# Mutating a minibinder against a DPANN pyruvate synthase

The target is pyruvate synthase from the DPANN group.

Target sequence: MAKKIQEKMISIRLHGRGGQGVKKAAQILARAAYLAGYFTQDFALYGAERRGAPVTSFVRLDKKPIGTRGYVWNPDFIIVLDDTLELSCHLKGRKKTTKELINTARDLKLDVEYCKVDATGVAVQVIGRNIPNIALLGAFVKIFKEIDMDHLAKAVEIELGKKHPEAVKKNLQAAEICYDKVVC

Starting binder: DEEDLSPEQRKIIKKLRKKLKKNGFSKKDIKLIVDFAKDLLKIPELESFSIYGGKDLDFYVPFPNHSQ

Predicted structure:
Amino acid sequence: MAKKIQEKMISIRLHGRGGQGVKKAAQILARAAYLAGYFTQDFALYGAERRGAPVTSFVRLDKKPIGTRGYVWNPDFIIVLDDTLELSCHLKGRKKTTKELINTARDLKLDVEYCKVDATGVAVQVIGRNIPNIALLGAFVKIFKEIDMDHLAKAVEIELGKKHPEAVKKNLQAAEICYDKVVC
Amino acid sequence: DEEDLSPEQRKIIKKLRKKLKKNGFSKKDIKLIVDFAKDLLKIPELESFSIYGGKDLDFYVPFPNHSQ
Repeated sequence: MAKKIQEKMISIRLHGRGGQGVKKAAQILARAAYLAGYFTQDFALYGAERRGAPVTSFVRLDKKPIGTRGYVWNPDFIIVLDDTLELSCHLKGRKKTTKELINTARDLKLDVEYCKVDATGVAVQVIGRNIPNIALLGAFVKIFKEIDMDHLAKAVEIELGKKHPEAVKKNLQAAEICYDKVVC
Repeated sequence: DEEDLSPEQRKIIKKLRKKLKKNGFSKKDIKLIVDFAKDLLKIPELESFSIYGGKDLDFYVPFPNHSQ
């Protein structure tokens, strides 16, 4: 029956290193989902004190207010901004149903299925800087049907547009390219 | 119930409750959201959190545990 559709809370875990905009990516994603009509939350854990340390951010979304407490270590989606992270870092707690997106130009030979795109290469080419976080979110929109590119674009404008309007345009161009190029 | 929250953390929770009430959340939903925020505030490495929802809820807390 049509009414058996499950309104399930969705959890997303983002991995990268300090200085790569992992927290900002989570904030943009949470806002995009909020613009799409969800209740959302994000939170960020800082790493072991310096740039380059592994860091994690989290996003939750639901059609109703979220009452889940504590860490959710079995995410529905994993987004990896840095392909130099140890596999144990981003595979921890992964479910069989978890979908994973990795920023990489390589063929990583993982025992699990994943989507990939070279968001770093696209960011360098289009933005002129190695800042691939928003570009990678464009690829994520391809596999994450709860938001679309319009939601992402508005979220980026809200989060960046007041201070850096030219950065908004270039980041969204990179995001659209990554949306088109992502391979599962 | 009376968690070992710092005065600064208690102020954050007070602001969150106030904003949730202004945004029309039910008492049940306010309790759920506030309890989530309290649990997060107990995490030493928490850098920030945000909560969005309803018509105008946009609640962002940077560096909630920034005492040194």

All structures and binding effects here are computed predictions, not experimental measurements.

## Round 1: D29E+L32A+I43Q

D29E+L32A+I43Q is likely a major setback against the starting design, our reference. In the binder's second helix, Glu29 and Ala32 still touch target Pro65 and Gly67. Binder loop residue 43 goes from grazing target Leu45 to packing and hydrogen bonding with target Tyr71, and binder Tyr52 gains a hydrogen bond to target Arg31. These contacts don't explain the drop.

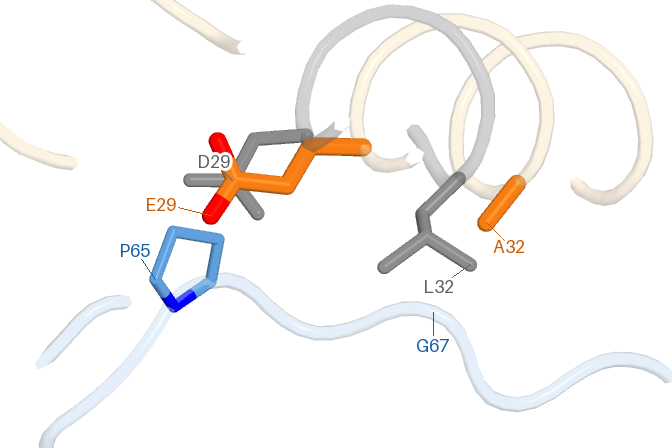
L32A and D29E near target Pro65 and Gly67, with old side chains gray, new ones orange and target residues blue. The close-ups each come from a single predicted structure, whose polar contacts are dashed; only those that persist from model to model count as bonds in the text.

## Round 2: E45K+K55R

Think of E45K+K55R as a large predicted downgrade to binding. Binder Glu45, in a loop, packs against target Leu45 and makes a backbone hydrogen bond with target Tyr46; lysine only packs against Tyr46. In another binder loop, Gly54 and residue 55 lose their backbone hydrogen bonds to target Tyr34. Both loops seem to loosen, so either mutation could be responsible.

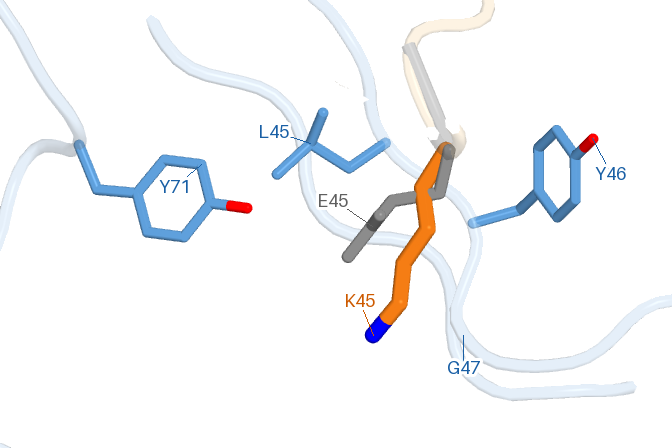
E45K beside target Leu45, Tyr46, Gly47 and Tyr71.

## Round 3: F25M+E45R

In the F25M+E45R variant, the modelled interaction is greatly weakened. Binder loop residue Phe25 covers target Phe39 and Pro65, while methionine reaches only Phe39, perhaps for lack of a broad ring. Binder Arg45 keeps the backbone bond but shifts its packing from target Leu45 to Tyr46 and Gly47. Binder Lys55 also loses its bond to target Tyr34.

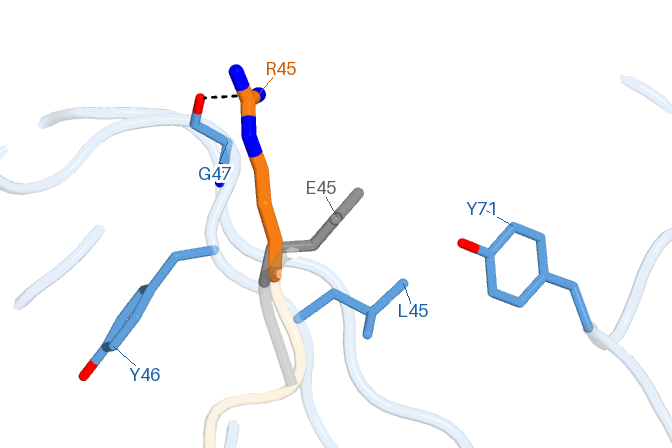
E45R beside target Leu45, Tyr46, Gly47 and Tyr71.

## Round 4: F25W+L32F+D58N

For F25W+L32F+D58N, the computed verdict is strongly detrimental. The binder cannot be placed reliably, so we only know the old contacts. Larger rings might crowd the sites where binder Phe25 and Leu32 meet target Phe39, Pro65 and Gly67. Asparagine also lacks the charge that Asp58, on the binder's second strand, uses for a salt bridge with target Arg31.

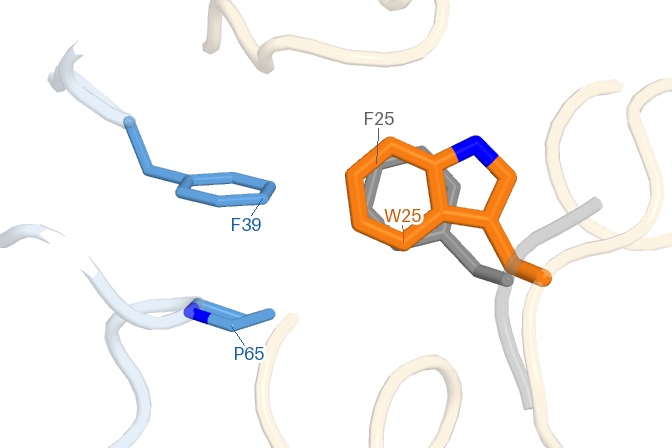
F25W with target Phe39 and Pro65.

## Round 5: D29L+E45S

The D29L+E45S variant's engagement with the target likely fades sharply. Binder Leu29 still meets target Pro65, but binder Phe25 no longer does. Binder Ser45 keeps the backbone bond to target Tyr46 and loses the packing on target Leu45. Binder Gly54 and Lys55 both let go of target Tyr34, which suggests a disturbance well beyond the mutated sites.

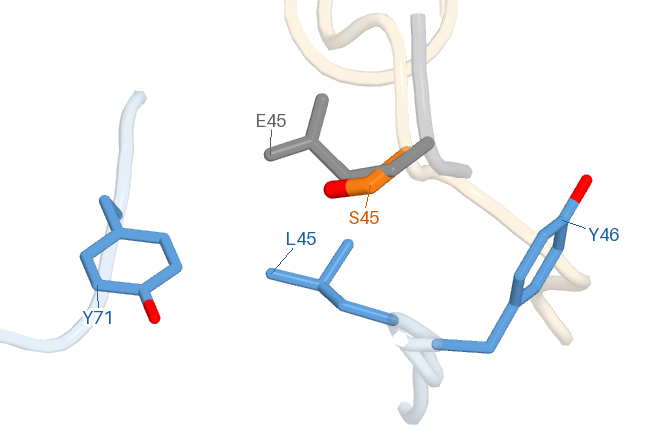
E45S near target Leu45, Tyr46 and Tyr71.

## Round 6: F36M+E47F+I51L

The predicted outcome for F36M+E47F+I51L is a loss of affinity. On the binder's first strand, Phe47 keeps the backbone bond to target Ala44 but cannot make glutamate's salt bridge to target Lys23. In the binder helix, Met36 touches target Gly67 instead of Gln41 and Phe43.

Binder Leu51 and Ile33 pick up packing on target Gln41 and Pro65, respectively, while the backbone bonds to target Tyr34 disappear. The lost charge pair and aromatic packing plausibly outweigh the gains.

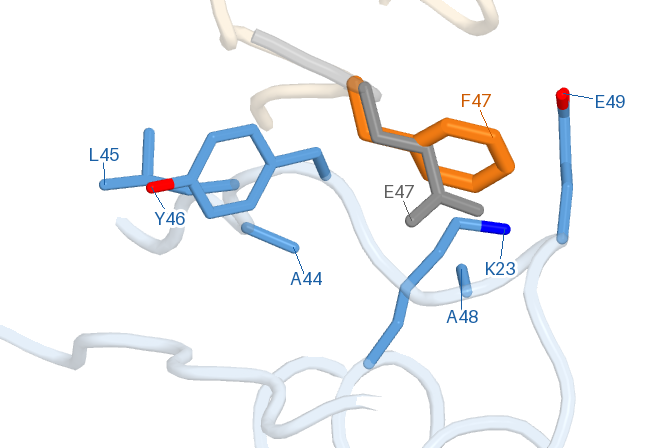
E47F among target Lys23, Ala44, Tyr46 and Glu49.

## Round 7: D35A+Y52A

D35A+Y52A is likely a setback. Tyr52, on the binder's first strand, lies against Ala30, Arg31 and Tyr34 of a target helix. Alanine keeps only the Tyr34 contact and the backbone bond to target Thr40. Binder helix residue 35, previously without a steady partner, now touches target Arg69. Removing the ring is the more obvious cost, though it isn't tested alone.

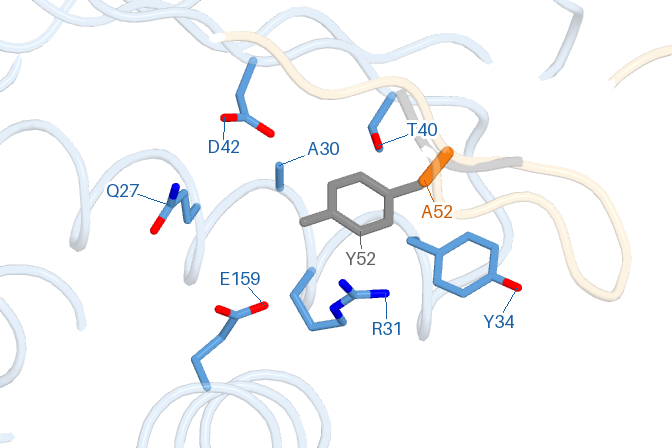
Y52A facing target Ala30, Arg31, Tyr34 and Thr40.

## Round 8: E45V+I51K+F63W

Think of E45V+I51K+F63W as a severe downgrade to predicted binding. No dependable complex emerges. In the reference, binder Glu45 bonds to target Tyr46, binder Ile51 only brushes target Thr40 and Gln41, and binder loop residue Phe63 hardly reaches target Lys23. A lysine replacing the hydrophobic Ile51 could upset the binder's own fold, but that is a guess.

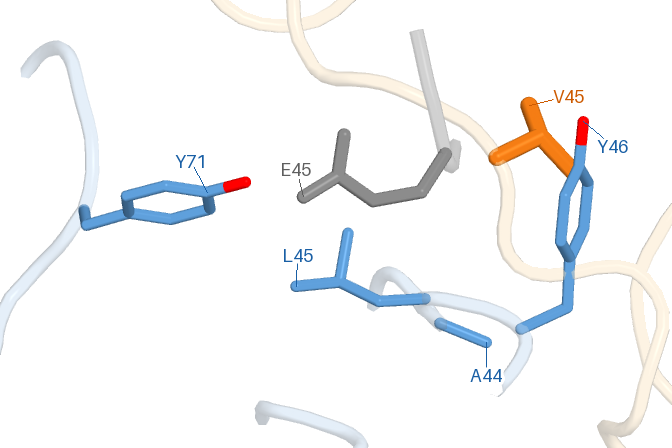
E45V laid onto the reference pose, near target Ala44, Leu45, Tyr46 and Tyr71.

## Round 9: I33M+E45D

In the I33M+E45D variant, the predicted interaction is roughly preserved, and the reference stays. Binder helix residue 33 goes from grazing target Pro65 to packing against it. Binder Asp45 keeps the negative charge and the backbone bond, packing on target Tyr46 instead of Leu45. Binder Phe36 loses target Phe43. Gains and losses may simply cancel.

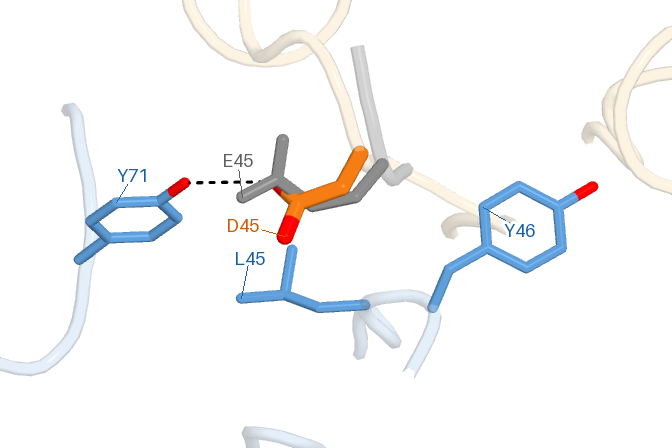
E45D near target Leu45, Tyr46 and Tyr71.

## Round 10: F36T+E45Y+S50K

The computed verdict on F36T+E45Y+S50K is heavily detrimental. Binder Thr36 hydrogen bonds to target Gln41 and touches Gly67 and Thr68, but gives up target Phe43. Binder Tyr45 keeps the backbone bond and packs on target Tyr46.

On the binder's first strand, Lys50 trades serine's side-chain hydrogen bond to target Asp42 for a salt bridge with target Glu159, placing its positive charge near target Arg31. That repulsion and the missing ring at 36 may outweigh the new contacts.

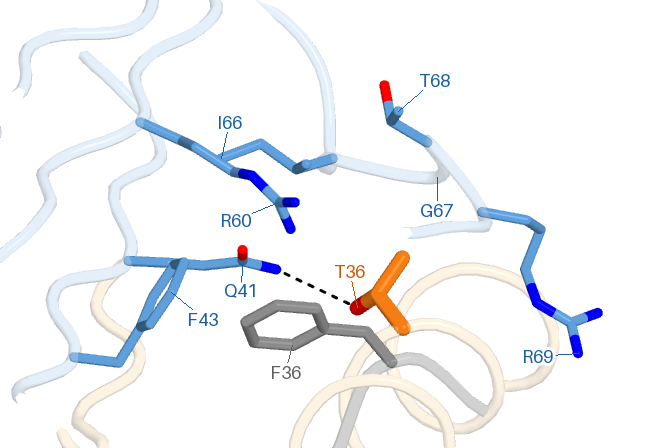
F36T among target Gln41, Phe43, Gly67 and Thr68.

## Round 11: S48Y+D58E

The S48Y+D58E variant's engagement with the target likely intensifies, and it becomes the reference. Ser48, on the binder's first strand, offers only a backbone bond to target Ala44. Tyrosine keeps this, packs against target Lys23, Gln27, Asp42, Phe43 and Ala44, and hydrogen bonds to Asp42, while binder Ser50 loses its side-chain bond to that residue.

The longer binder Glu58 retains the salt bridge to target Arg31 and adds packing on target Tyr34. Both mutations seem to cover more surface while preserving existing anchors, and their shares can't be separated.

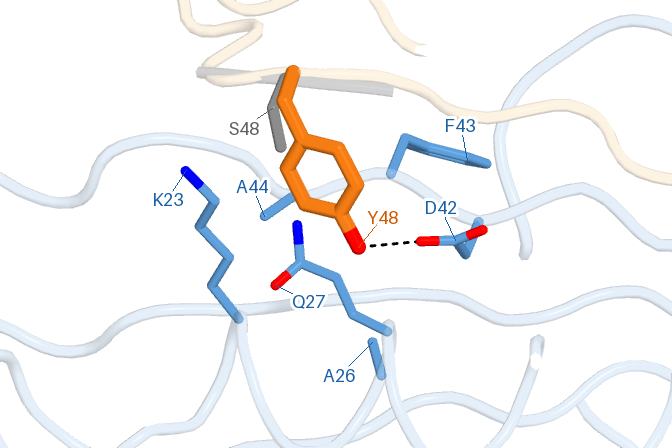
S48Y among target Lys23, Gln27, Asp42, Phe43 and Ala44.

## Round 12: L32I+Y48H

For L32I+Y48H, the prediction is a large loss of affinity. Binder His48 still hydrogen bonds to target Asp42, as Ser50 does again, but the smaller ring no longer packs on target Gln27 or Asp42. Binder Ile32 only skims target Ile66 and Gly67. Binder Phe25, Asp35 and Phe36 also lose packing on target Pro65, Arg69 and Phe43, respectively. Hydrogen bonds apparently don't make up for the lost coverage.

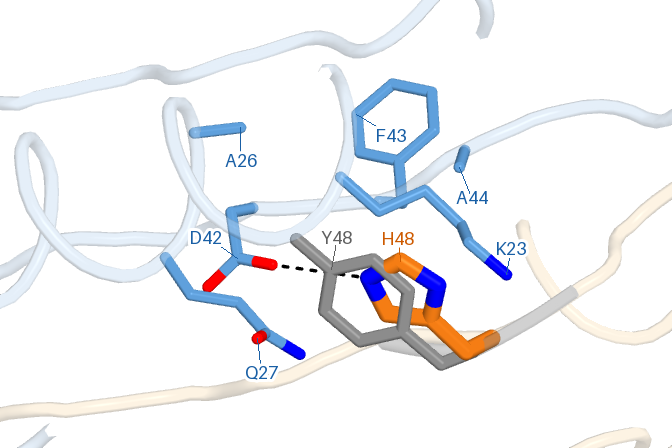
Y48H among target Lys23, Gln27, Asp42, Phe43 and Ala44.

## Round 13: L32K+I33T+L40V

L32K+I33T+L40V is likely an improvement and becomes the new reference. The mutated residues, all in the binder's second helix, behave much as before: Lys32 packs on target Gly67, Thr33 just grazes target Ile66, and Val40 packs on target Phe43.

The gains come nearby, where binder Asp35 forms a salt bridge with target Arg69 and binder Ile43 packs on target Leu45. The helix may sit more favorably, though no single mutation can take the credit.

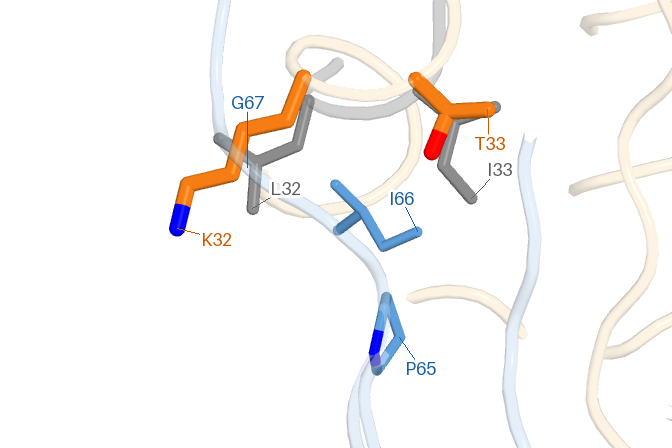
L32K and I33T beside target Pro65, Ile66 and Gly67.

## Round 14: E45K+L57I

Think of E45K+L57I as an expected downgrade to binding. Binder Lys45 keeps glutamate's backbone bond to target Tyr46 and adds packing there. Ile57, on the binder's second strand, stays as marginal to target Tyr34 as leucine. The contacts offer no explanation, although the charge reversal at 45 is a suspect.

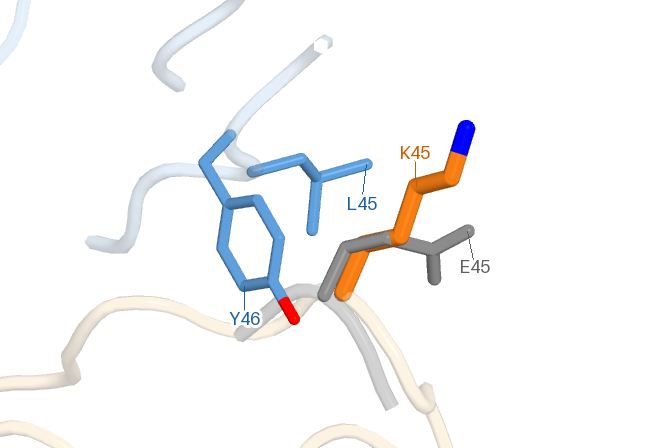
E45K next to target Leu45 and Tyr46.

## Round 15: D35T+E45L+E58S

In the D35T+E45L+E58S variant, the modelled interaction is drastically weakened, with no credible bound arrangement. The mutations remove the acids at binder 35 and 58 that pair with target Arg69 and Arg31, along with the charge at binder 45. Losing those salt bridges is a plausible cause.

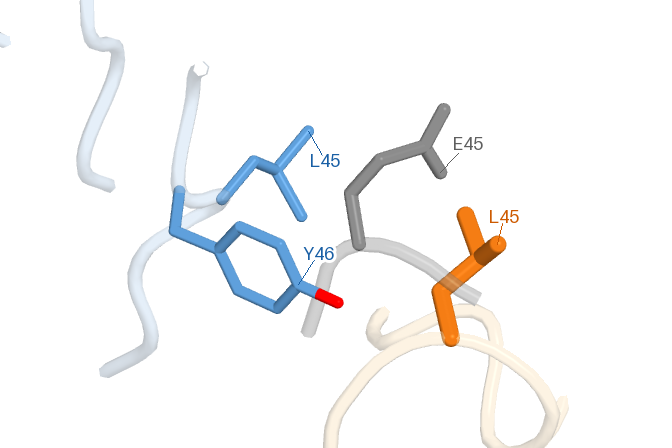
E45L laid onto the reference pose, next to target Leu45 and Tyr46.

## What the predictions favor

The best design is the round 13 variant, carrying L32K+I33T+L40V+S48Y+D58E. It is predicted to bind far better than the start, with a confidently modelled interface.

Final binder: DEEDLSPEQRKIIKKLRKKLKKNGFSKKDIKKTVDFAKDVLKIPELEYFSIYGGKDLEFYVPFPNHSQ

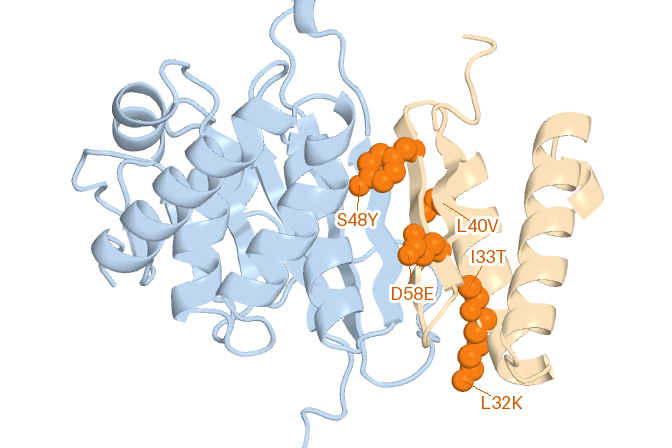
The final complex, with the target pale blue, the binder pale orange and side chains that differ from the start as orange spheres.

The predictions favor a binder strand paired with the target's strand, with binder residues 47, 48, 50 and 52 making backbone bonds to target Ala44, Asp42 and Thr40. Tyrosines suit this strand: binder Tyr48 spans target Lys23, Gln27 and Asp42, while Tyr52 covers target Ala30, Arg31 and Tyr34. Binder Phe36, Val40, Leu46 and Phe49 give target Phe43 hydrophobic partners, and binder Phe25 covers target Phe39 and Pro65.

The target's positive charges call for acids: binder Glu47 for Lys23, Glu58 for Arg31, and Asp35 and Asp39 for Arg69. An acid also looks safest at binder 45, where only the aspartate variant holds level, although no salt bridge explains this.

The predictions argue against shrinking the binder's tyrosines, replacing Phe25 or Phe36, removing those acids or putting a positive charge near target Arg31. Every round combines mutations, so these preferences for individual positions remain inferences.